# Designing a minibinder against a bacterial mismatch-specific DNA glycosylase

The site on this bacterial mismatch-specific DNA glycosylase posed a mixed chemical problem: aromatic and proline rings lay among lysines and acids. A binder had to cover nonpolar surface while accommodating the charges around it. All structures and binding outcomes here were computed, not measured.

Target sequence: MLPDLLKPNLKIVFCGTAAGSVSAKRGFYYAGPGNKFYPILHKVGLTPYQLKPNEFSKLLKFSIGLTDIVKNESGSDDSLNNSAFDVESFKEKINRYGPKIVAFNGKKAAAWALGKKGRTGKVEYGISDKKIKGAQVIVLPSTSGAANGYWDERKWIELAELFDKS

Starting binder, a 64-residue design with three helices: VPKRRSDYTPEQLARYDAYLAWVARRRAAGRRVPGDGPLSLAEFYEFLDNLDEGWYRRLARRRR

Folding the sequences together gives this model.
């Protein structure tokens, strides 16, 4: 399990479903092979260069935080128990820290957080008309290697534009 | 505490150059950067390595 990377008044908090097995073992967010998180942050201009997974704590210096909906389990989205999705704890963190944007890395986390009970077919990619505790919400294609067939950088570009306005 | 460019690795210097380019692009677009940049080489690595946001704000204020 990975600790939250949060402080008050961040511009973006990224929220995934849960740490993948490789990430949990290494102790770094998005550290699995083929994960596009660090490359895409650099490519869209949220960081000045590509960070390595072991440098994830430096994201706070760029006003970026990290959390997951599921903090007590790890693995692929298919392997998680529905009882592990603690949406109220997540919302409490967003209320406490007050980020401007909550960016979901994948539809699964968003489907839980937006009251769809994990039903990804009820969630669209892109900027949501819903807010979470005053934070703007965007749903992004997952950076996981398992999601390569759904990869689309354009929503990540929309995030960078939203970040620049905030 | 490094004080000269020779105290930095080639990777650190390349990252600083990327940071300067990033600051230039954001400022040209009318956008903000940490510390209302650009930071000097030493200030940039102090900022990255220091988790205390208050120290960062003190540096930014001194440059005003």
């Amino acid at each position: 399990m990975l600790p939250d990377l949060l402080k008050p008044n961040l511009k973006i908090v990224f929220c995934g479903t849960a740490a993948g097995s490789v990430s949990a073992k290494r102790g770094f967010y998005y550290a699995g092979p083929g994960n596009k998180f660090y490359p895409i942050l650099h490519k869209v201009g949220l960081t000045p260069y590509q960070l390595k997974p072991n440098e994830f704590s430096k994201l706070l210096k760029f006003s970026i935080g990290l959390t997951d909906i599921v903090k007590n389990e790890s693995g692929s989205d298919d392997s998680l128990n529905n009882s592990a999705f603690d949406v109220e704890s997540f919302k409490e963190k967003i209320n406490r820290y007050g980020p401007k944007i909550v960016a979901f890395n994948g539809k699964k986390a968003a489907a839980w957080a937006l009251g769809k009970k994990g039903r990804t077919g009820k969630v669209e990619y892109g900027i949501s008309d819903k807010k979470i505790k005053g934070a703007q919400v965007i749903v992004l294609p997952s950076t996981s290697g398992a999601a390569n067939g759904y990869w689309d950088e354009r929503k990540w570009i929309e995030l960078a534009e939203l970040f620049d306005k905030s | 505490v490094p004080k000269r460019r020779s105290d930095y690795t080639p990777e650190q210097l390349a990252r600083y150059d990327a940071y300067l380019a990033w600051v230039a692009r954001r400022r040209a677009a009318g956008r903000r950067v940490p510390g209302d940049g650009p930071l000097s080489l030493a200030e940039f690595y102090e900022f990255l390595d220091n988790l205390d946001e208050g120290w960062y704000r003190r540096l930014a204020r001194r440059r005003r």

Each candidate carried several binder mutations and was compared with the parent, the best design up to that point.

Candidate 1. Valine went in place of Trp22, tyrosine of Phe47 and glutamine of Glu53. Trp22, in the first helix, had hydrogen-bonded to the target's Gly45 backbone and covered its Thr47, Pro48 and Phe62; Phe47 and Glu53 had met target Lys61 and Lys7, respectively. Should these mutations be adopted, the prediction ran, the target would be held far more weakly. No reliable pose emerged, perhaps because valine could not replace the broad indole ring.

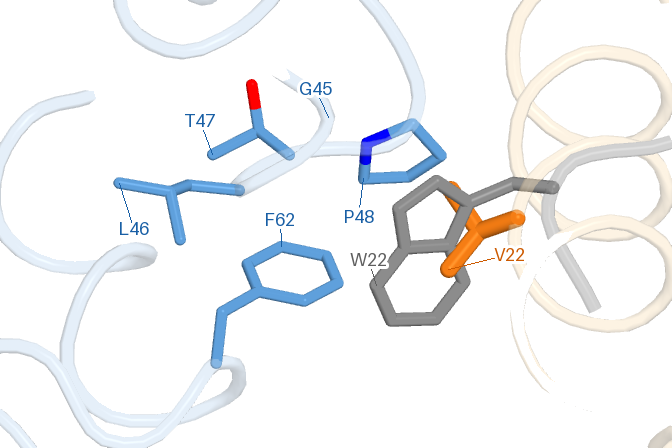
Valine in place of Trp22, laid onto the parent's pose near target Gly45, Pro48 and Phe62, with the old side chain gray, the new orange and target residues blue. Each close-up shows one of several predicted models, with close polar atoms joined by dashes; the text follows the consensus of the predictions, so the two can differ.

Candidate 2. Lysines went in place of Arg15 and Arg31, and valine of Asp52. These had touched, respectively, target Tyr49 and Glu55, Asp164, and (faintly) Lys61. With these applied, predicted binding was reduced. Both lysines formed salt bridges, but binder Phe44 left target Tyr49 and Trp22 left target Phe62. Contacts were also gained, leaving the cause unclear.

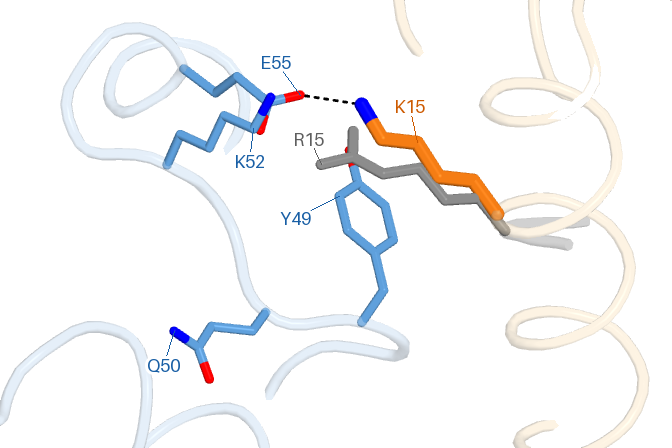
Lysine in place of Arg15, near target Tyr49, Lys52 and Glu55.

Candidate 3. Tyrosine went in place of Arg15, glycine of Ala18 and glutamate of Phe44, all residues that had rested against target Tyr49. What this did to modelled binding was weaken it severely, leaving no dependable pose. The aromatic ring had probably lost its cover, and glycine may have loosened the helix.

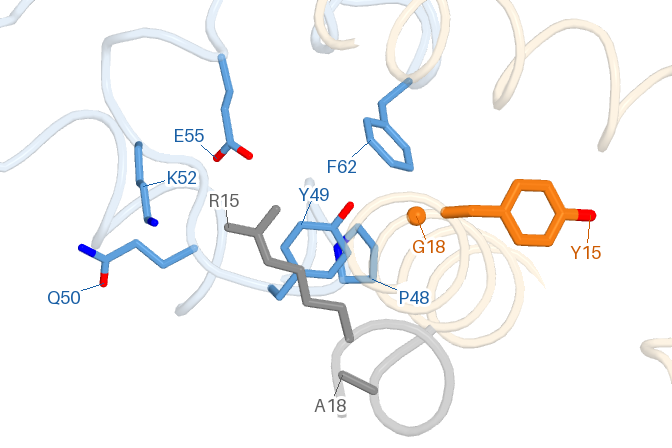
Tyrosine in place of Arg15 and glycine of Ala18, laid onto the parent's pose near target Tyr49 and Glu55.

Candidate 4. Threonine went in place of Ala18, lysine of Arg31 and aspartate of Tyr56. Ala18 had touched target Tyr49, Arg31 target Asp164, and Tyr56 nothing steadily. The model indicated that the target would be held more tightly, and this became the parent. Thr18 kept its contact, Lys31 formed a salt bridge with target Asp164, and binder Phe47 reached target Phe62. Lys31 had also appeared in candidate 2, so its bridge was no guarantee of improvement.

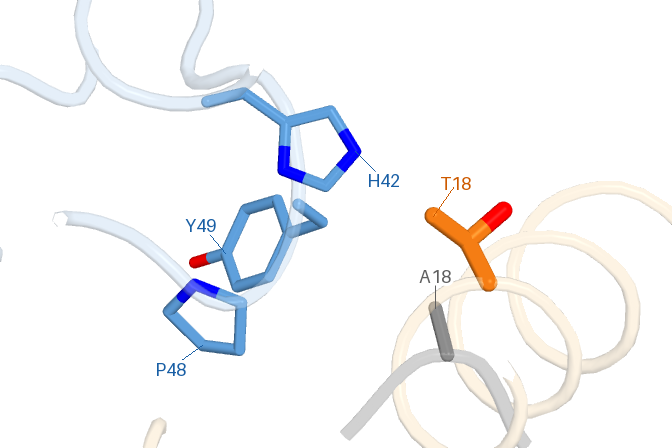
Threonine in place of Ala18, near target Pro48 and Tyr49.

Candidate 5. Tyrosine went in place of Arg26, alanine of Asn50 and tryptophan of Asp52. Arg26 had paired with target Asp164, Asn50 had made a backbone hydrogen bond to target Lys61, and Asp52 had grazed that lysine. Predicted binding fell sharply, without a credible pose. Losing the charge pair or crowding the binder's loop could have been responsible.

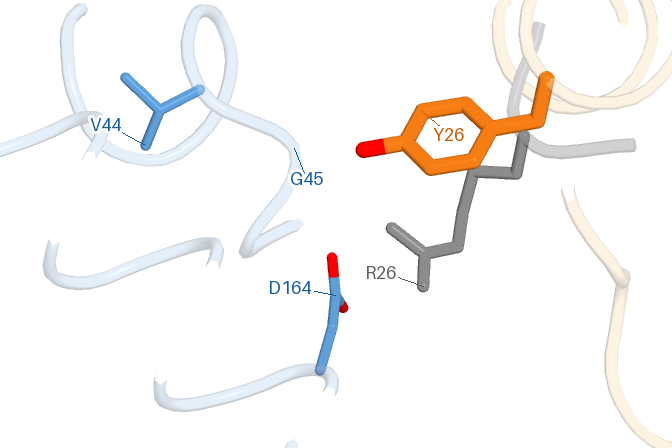
Tyrosine in place of Arg26, laid onto the parent's pose near target Gly45 and Asp164.

Candidate 6. Histidine went in place of Leu48, which had lain against target Tyr49, and tyrosine of Trp55, which had contacted target Pro48, Lys61 and Phe62. The computed effect was to weaken binding. The binder docked differently, with His48 on target Leu60 and Tyr55 on target Pro3, suggesting that these more polar rings suited the original patch less well.

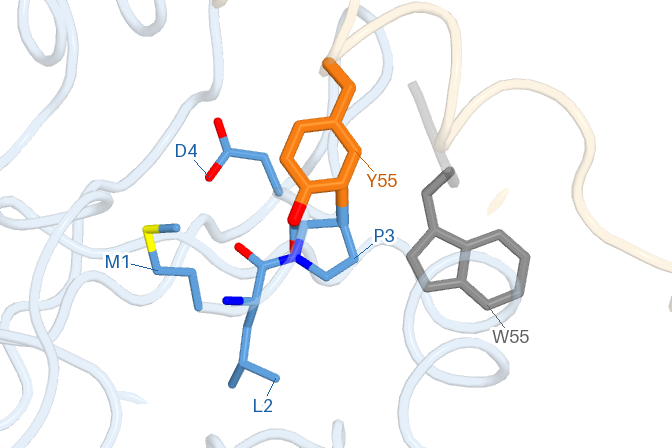
Tyrosine in place of Trp55, with the old binder laid onto the new pose, near target Leu2 and Pro3.

Candidate 7. Leucine went in place of Arg15, alanine of Thr18 and histidine of Asn50. The first two had touched target Tyr49, Arg15 also bridging to target Glu55, while Asn50 had bonded to target Lys61. Were these adopted, the target was expected to be held much more weakly. No convincing pose remained to explain why, though the starting design had accommodated Ala18.

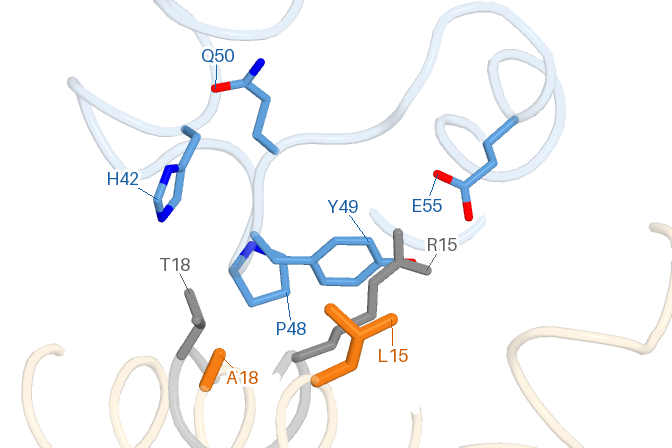
Leucine in place of Arg15 and alanine of Thr18, near target Tyr49 and Glu55.

Candidate 8. Isoleucine went in place of Gly35 and proline of Leu51, both in loops; only Leu51 had brushed the target, at Lys61. With these applied, predicted binding was enhanced, and both were carried forward. Neither gained a contact, so the interface offered no explanation. Stiffer loops may have helped hold the binding shape.

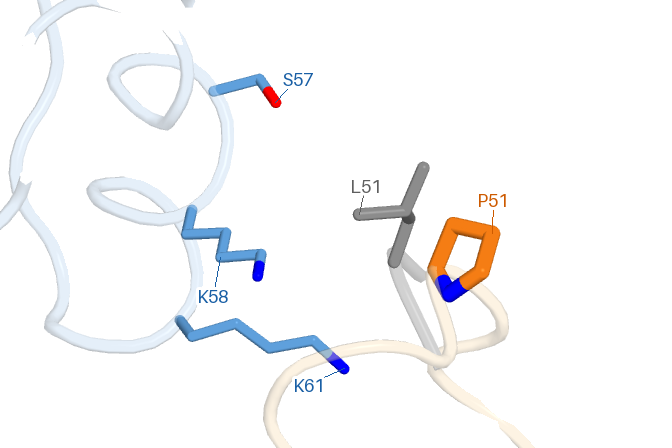
Proline in place of Leu51, near target Lys58 and Lys61.

Candidate 9. Valine went in place of Arg15, lysine of Thr18 and glutamate of Leu48. All had touched target Tyr49, with Arg15 also reaching target Glu55 and Leu48 target Phe62. What this did to computed binding was weaken it drastically, with no settled pose. Burying new charges against aromatic rings was probably costly.

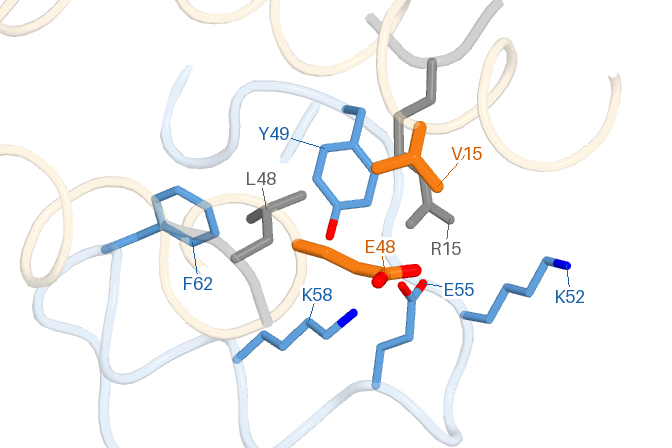
Glutamate in place of Leu48 and valine of Arg15, laid onto the parent's pose near target Tyr49 and Phe62.

Candidate 10. Histidine went in place of Tyr19, phenylalanine of Arg32 and glutamate of Phe44. These had contacted target Pro48, the Ser166 backbone and Tyr49, respectively. The target was predicted to be held far more weakly. In a different pose, Phe32 lay against target Phe163 and Glu44 paired with target Lys61. As in candidate 3, glutamate seemed a poor substitute for the ring beside target Tyr49.

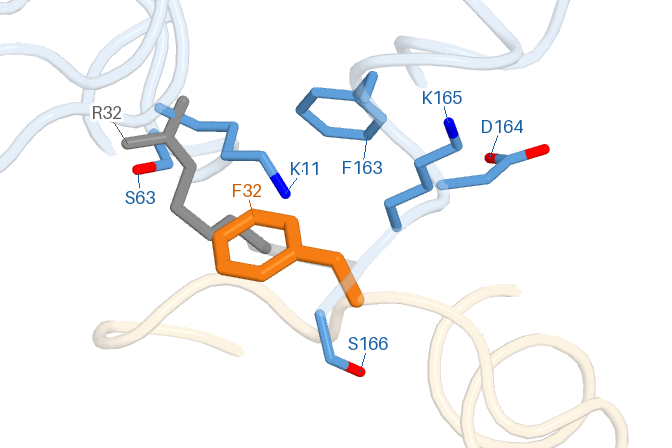
Phenylalanine in place of Arg32, with the old binder laid onto the new pose, near target Lys11, Phe163 and Asp164.

Candidate 11. Serine went in place of Trp22, glutamate of Asp49 and aspartate of Glu53. Trp22 had spanned target Gly45, Thr47 and Pro48, and the acids had paired with target Lys58 and Lys7. Modelled binding was greatly reduced, and no trustworthy pose appeared. Since the charges were conserved, suspicion again fell on the missing indole.

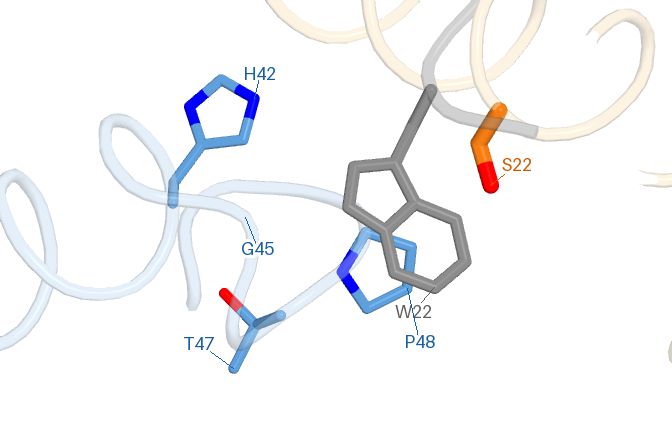
Serine in place of Trp22, near target Gly45, Thr47 and Pro48.

Candidate 12. Alanine went in place of Thr18, tryptophan of Phe47 and valine of Trp55. Thr18 had touched target Tyr49, and Phe47 target Lys61 and Phe62; Trp55 had no steady partner in this parent. The predicted effect was to strengthen binding, making this the parent. Ala18 and Trp47 kept those contacts, while binder Trp22 regained target Phe62 and Leu48 reached target Lys58. The larger ring at position 47 may have filled the patch better.

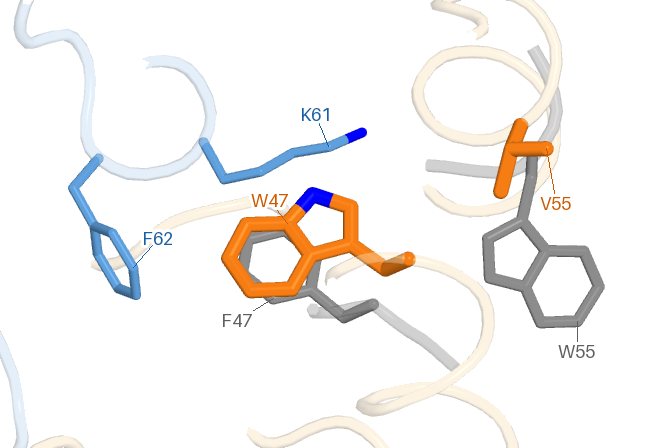
Tryptophan in place of Phe47 and valine of Trp55, near target Lys61 and Phe62.

Candidate 13. Leucine went in place of Glu11, which had paired with target Lys52, and aspartate of Arg15, which had met target Tyr49 and Glu55. Should these be adopted, the model suggested, the target would be held about equally tightly, so the parent stayed. The salt bridges vanished, but Asp15 still touched target Tyr49. These charge pairs apparently added little, or their loss was offset by removing repulsion between Arg15 and target Lys52.

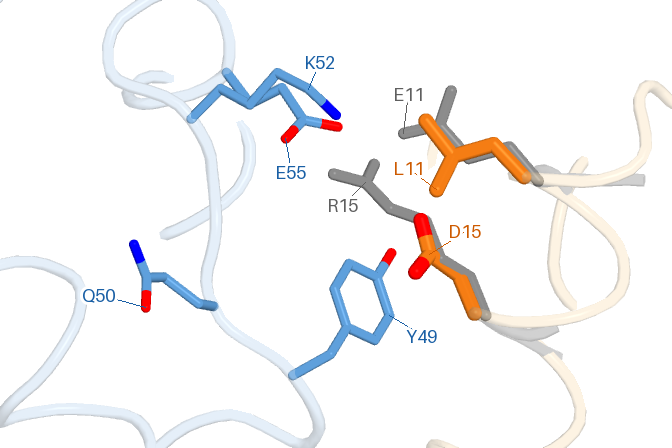
Aspartate in place of Arg15 and leucine of Glu11, near target Tyr49, Lys52 and Glu55.

Candidate 14. Leucine went in place of Arg15, threonine of Trp47 and arginine of Pro51. Arg15 had met target Tyr49 and Glu55, Trp47 had covered target Lys61 and Phe62, and Pro51 had skimmed that lysine. With these applied, predicted binding dropped steeply. The pose shifted: Leu15 kept target Tyr49, but the binder's Thr47 and Arg51 touched nothing steadily, and its Leu48 lost target Lys58 and Phe62. Removing the large ring probably unseated the second helix.

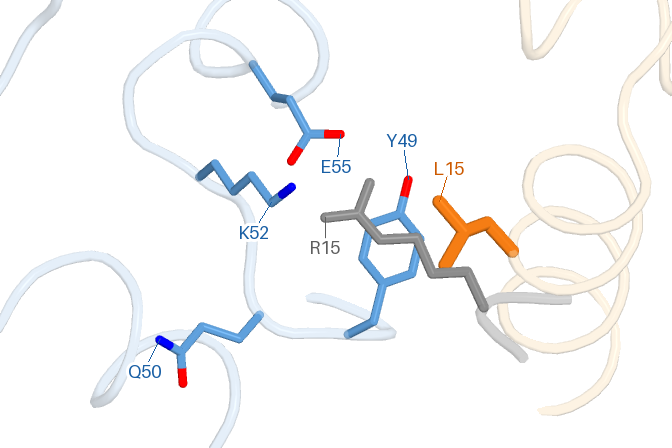
Leucine in place of Arg15, near target Tyr49 and Glu55.

Candidate 15. Histidine went in place of Lys31 and glutamine of Asp56, which in this parent had formed salt bridges with target Asp164 and Lys61, respectively. What this did to expected binding was weaken it. His31 merely leaned on the aspartate and Gln56 lost contact, suggesting that at least one of these charges mattered.

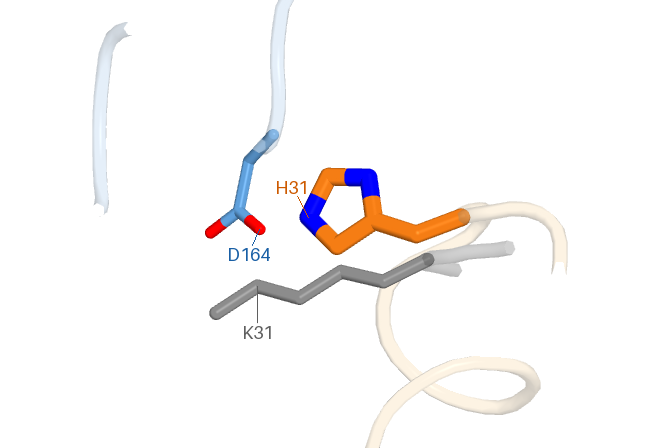
Histidine in place of Lys31, near target Asp164.

Candidate 16. Glutamine went in place of Glu11, alanine of Leu48 and glutamate of Asp49. The acids had paired with target Lys52 and Lys58, and Leu48 had nestled against target Lys58 and Phe62. The target was predicted to be held much more weakly, with no secure pose. Glu11 had seemed dispensable in candidate 13, which pointed toward the second-helix mutations.

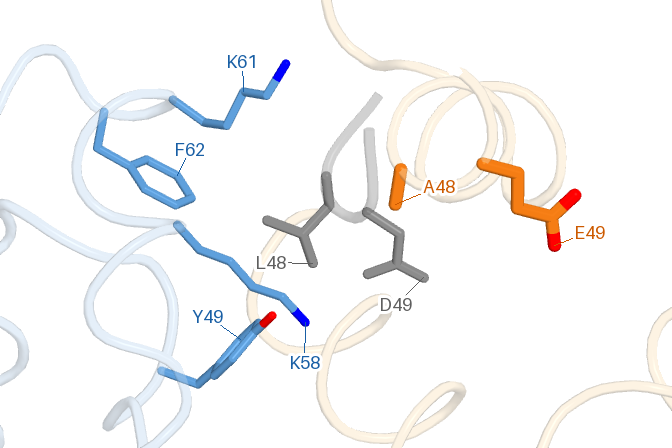
Alanine in place of Leu48 and glutamate of Asp49, laid onto the parent's pose near target Lys58 and Phe62.

Candidate 17. Alanine went in place of Leu48, glutamate of Asn50 and glutamine of Glu53. These had contacted, in order, target Lys58 and Phe62, Lys61, and Lys7. Computed binding was much reduced. Ala48 and Glu50 made backbone hydrogen bonds, but Ala48 no longer reached target Phe62, and binder Gln53 and Asp56 lacked salt bridges. Lost packing and charge pairing probably both contributed.

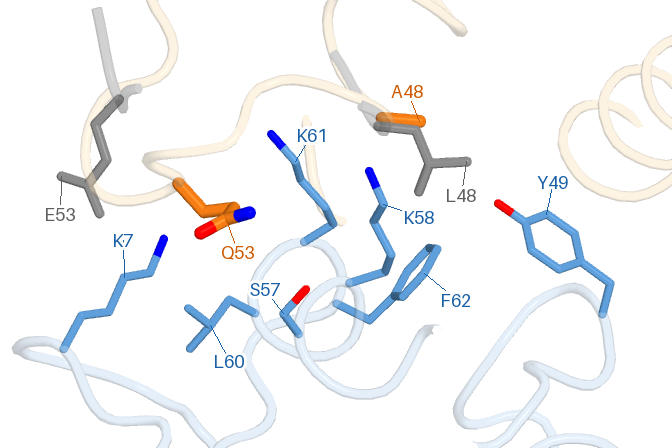
Alanine in place of Leu48 and glutamine of Glu53, near target Lys7, Lys58 and Phe62.

Candidate 12 was the best overall, with a confidently modelled interface and far better predicted binding than the start. It differed from the start at Lys31, Ile35, Trp47, Pro51, Val55 and Asp56.

Final binder: VPKRRSDYTPEQLARYDAYLAWVARRRAAGKRVPIDGPLSLAEFYEWLDNPDEGVDRRLARRRR

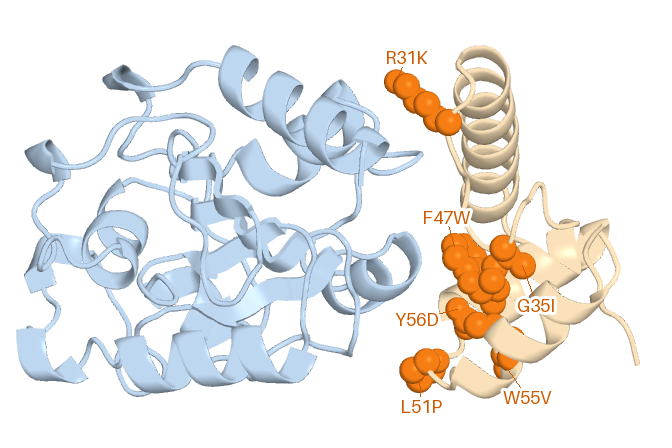
The final complex, with the target pale blue, the binder pale orange and side chains that differ from the start as orange spheres.

Because mutations came in groups, each position's role remained an inference. The predictions favored a nonpolar core: binder Trp22 over target Thr47, Pro48 and Phe62, a large aromatic at position 47 against target Lys61 and Phe62, and Leu48 beside target Lys58 and Phe62. Alanine or threonine at binder position 18 suited target Tyr49.

Around that core, they favored positive binder residues at 26 and 31 facing target Asp164, and acids at 49, 53 and 56 facing target Lys58, Lys7 and Lys61. The charges at binder positions 11 and 15 appeared negotiable when changed together. The changes to avoid were shrinking the binder's side chains at 22, 47 or 48, putting glutamate at 44 or 48, and stripping away the charges that faced target Asp164, Lys7 and Lys61.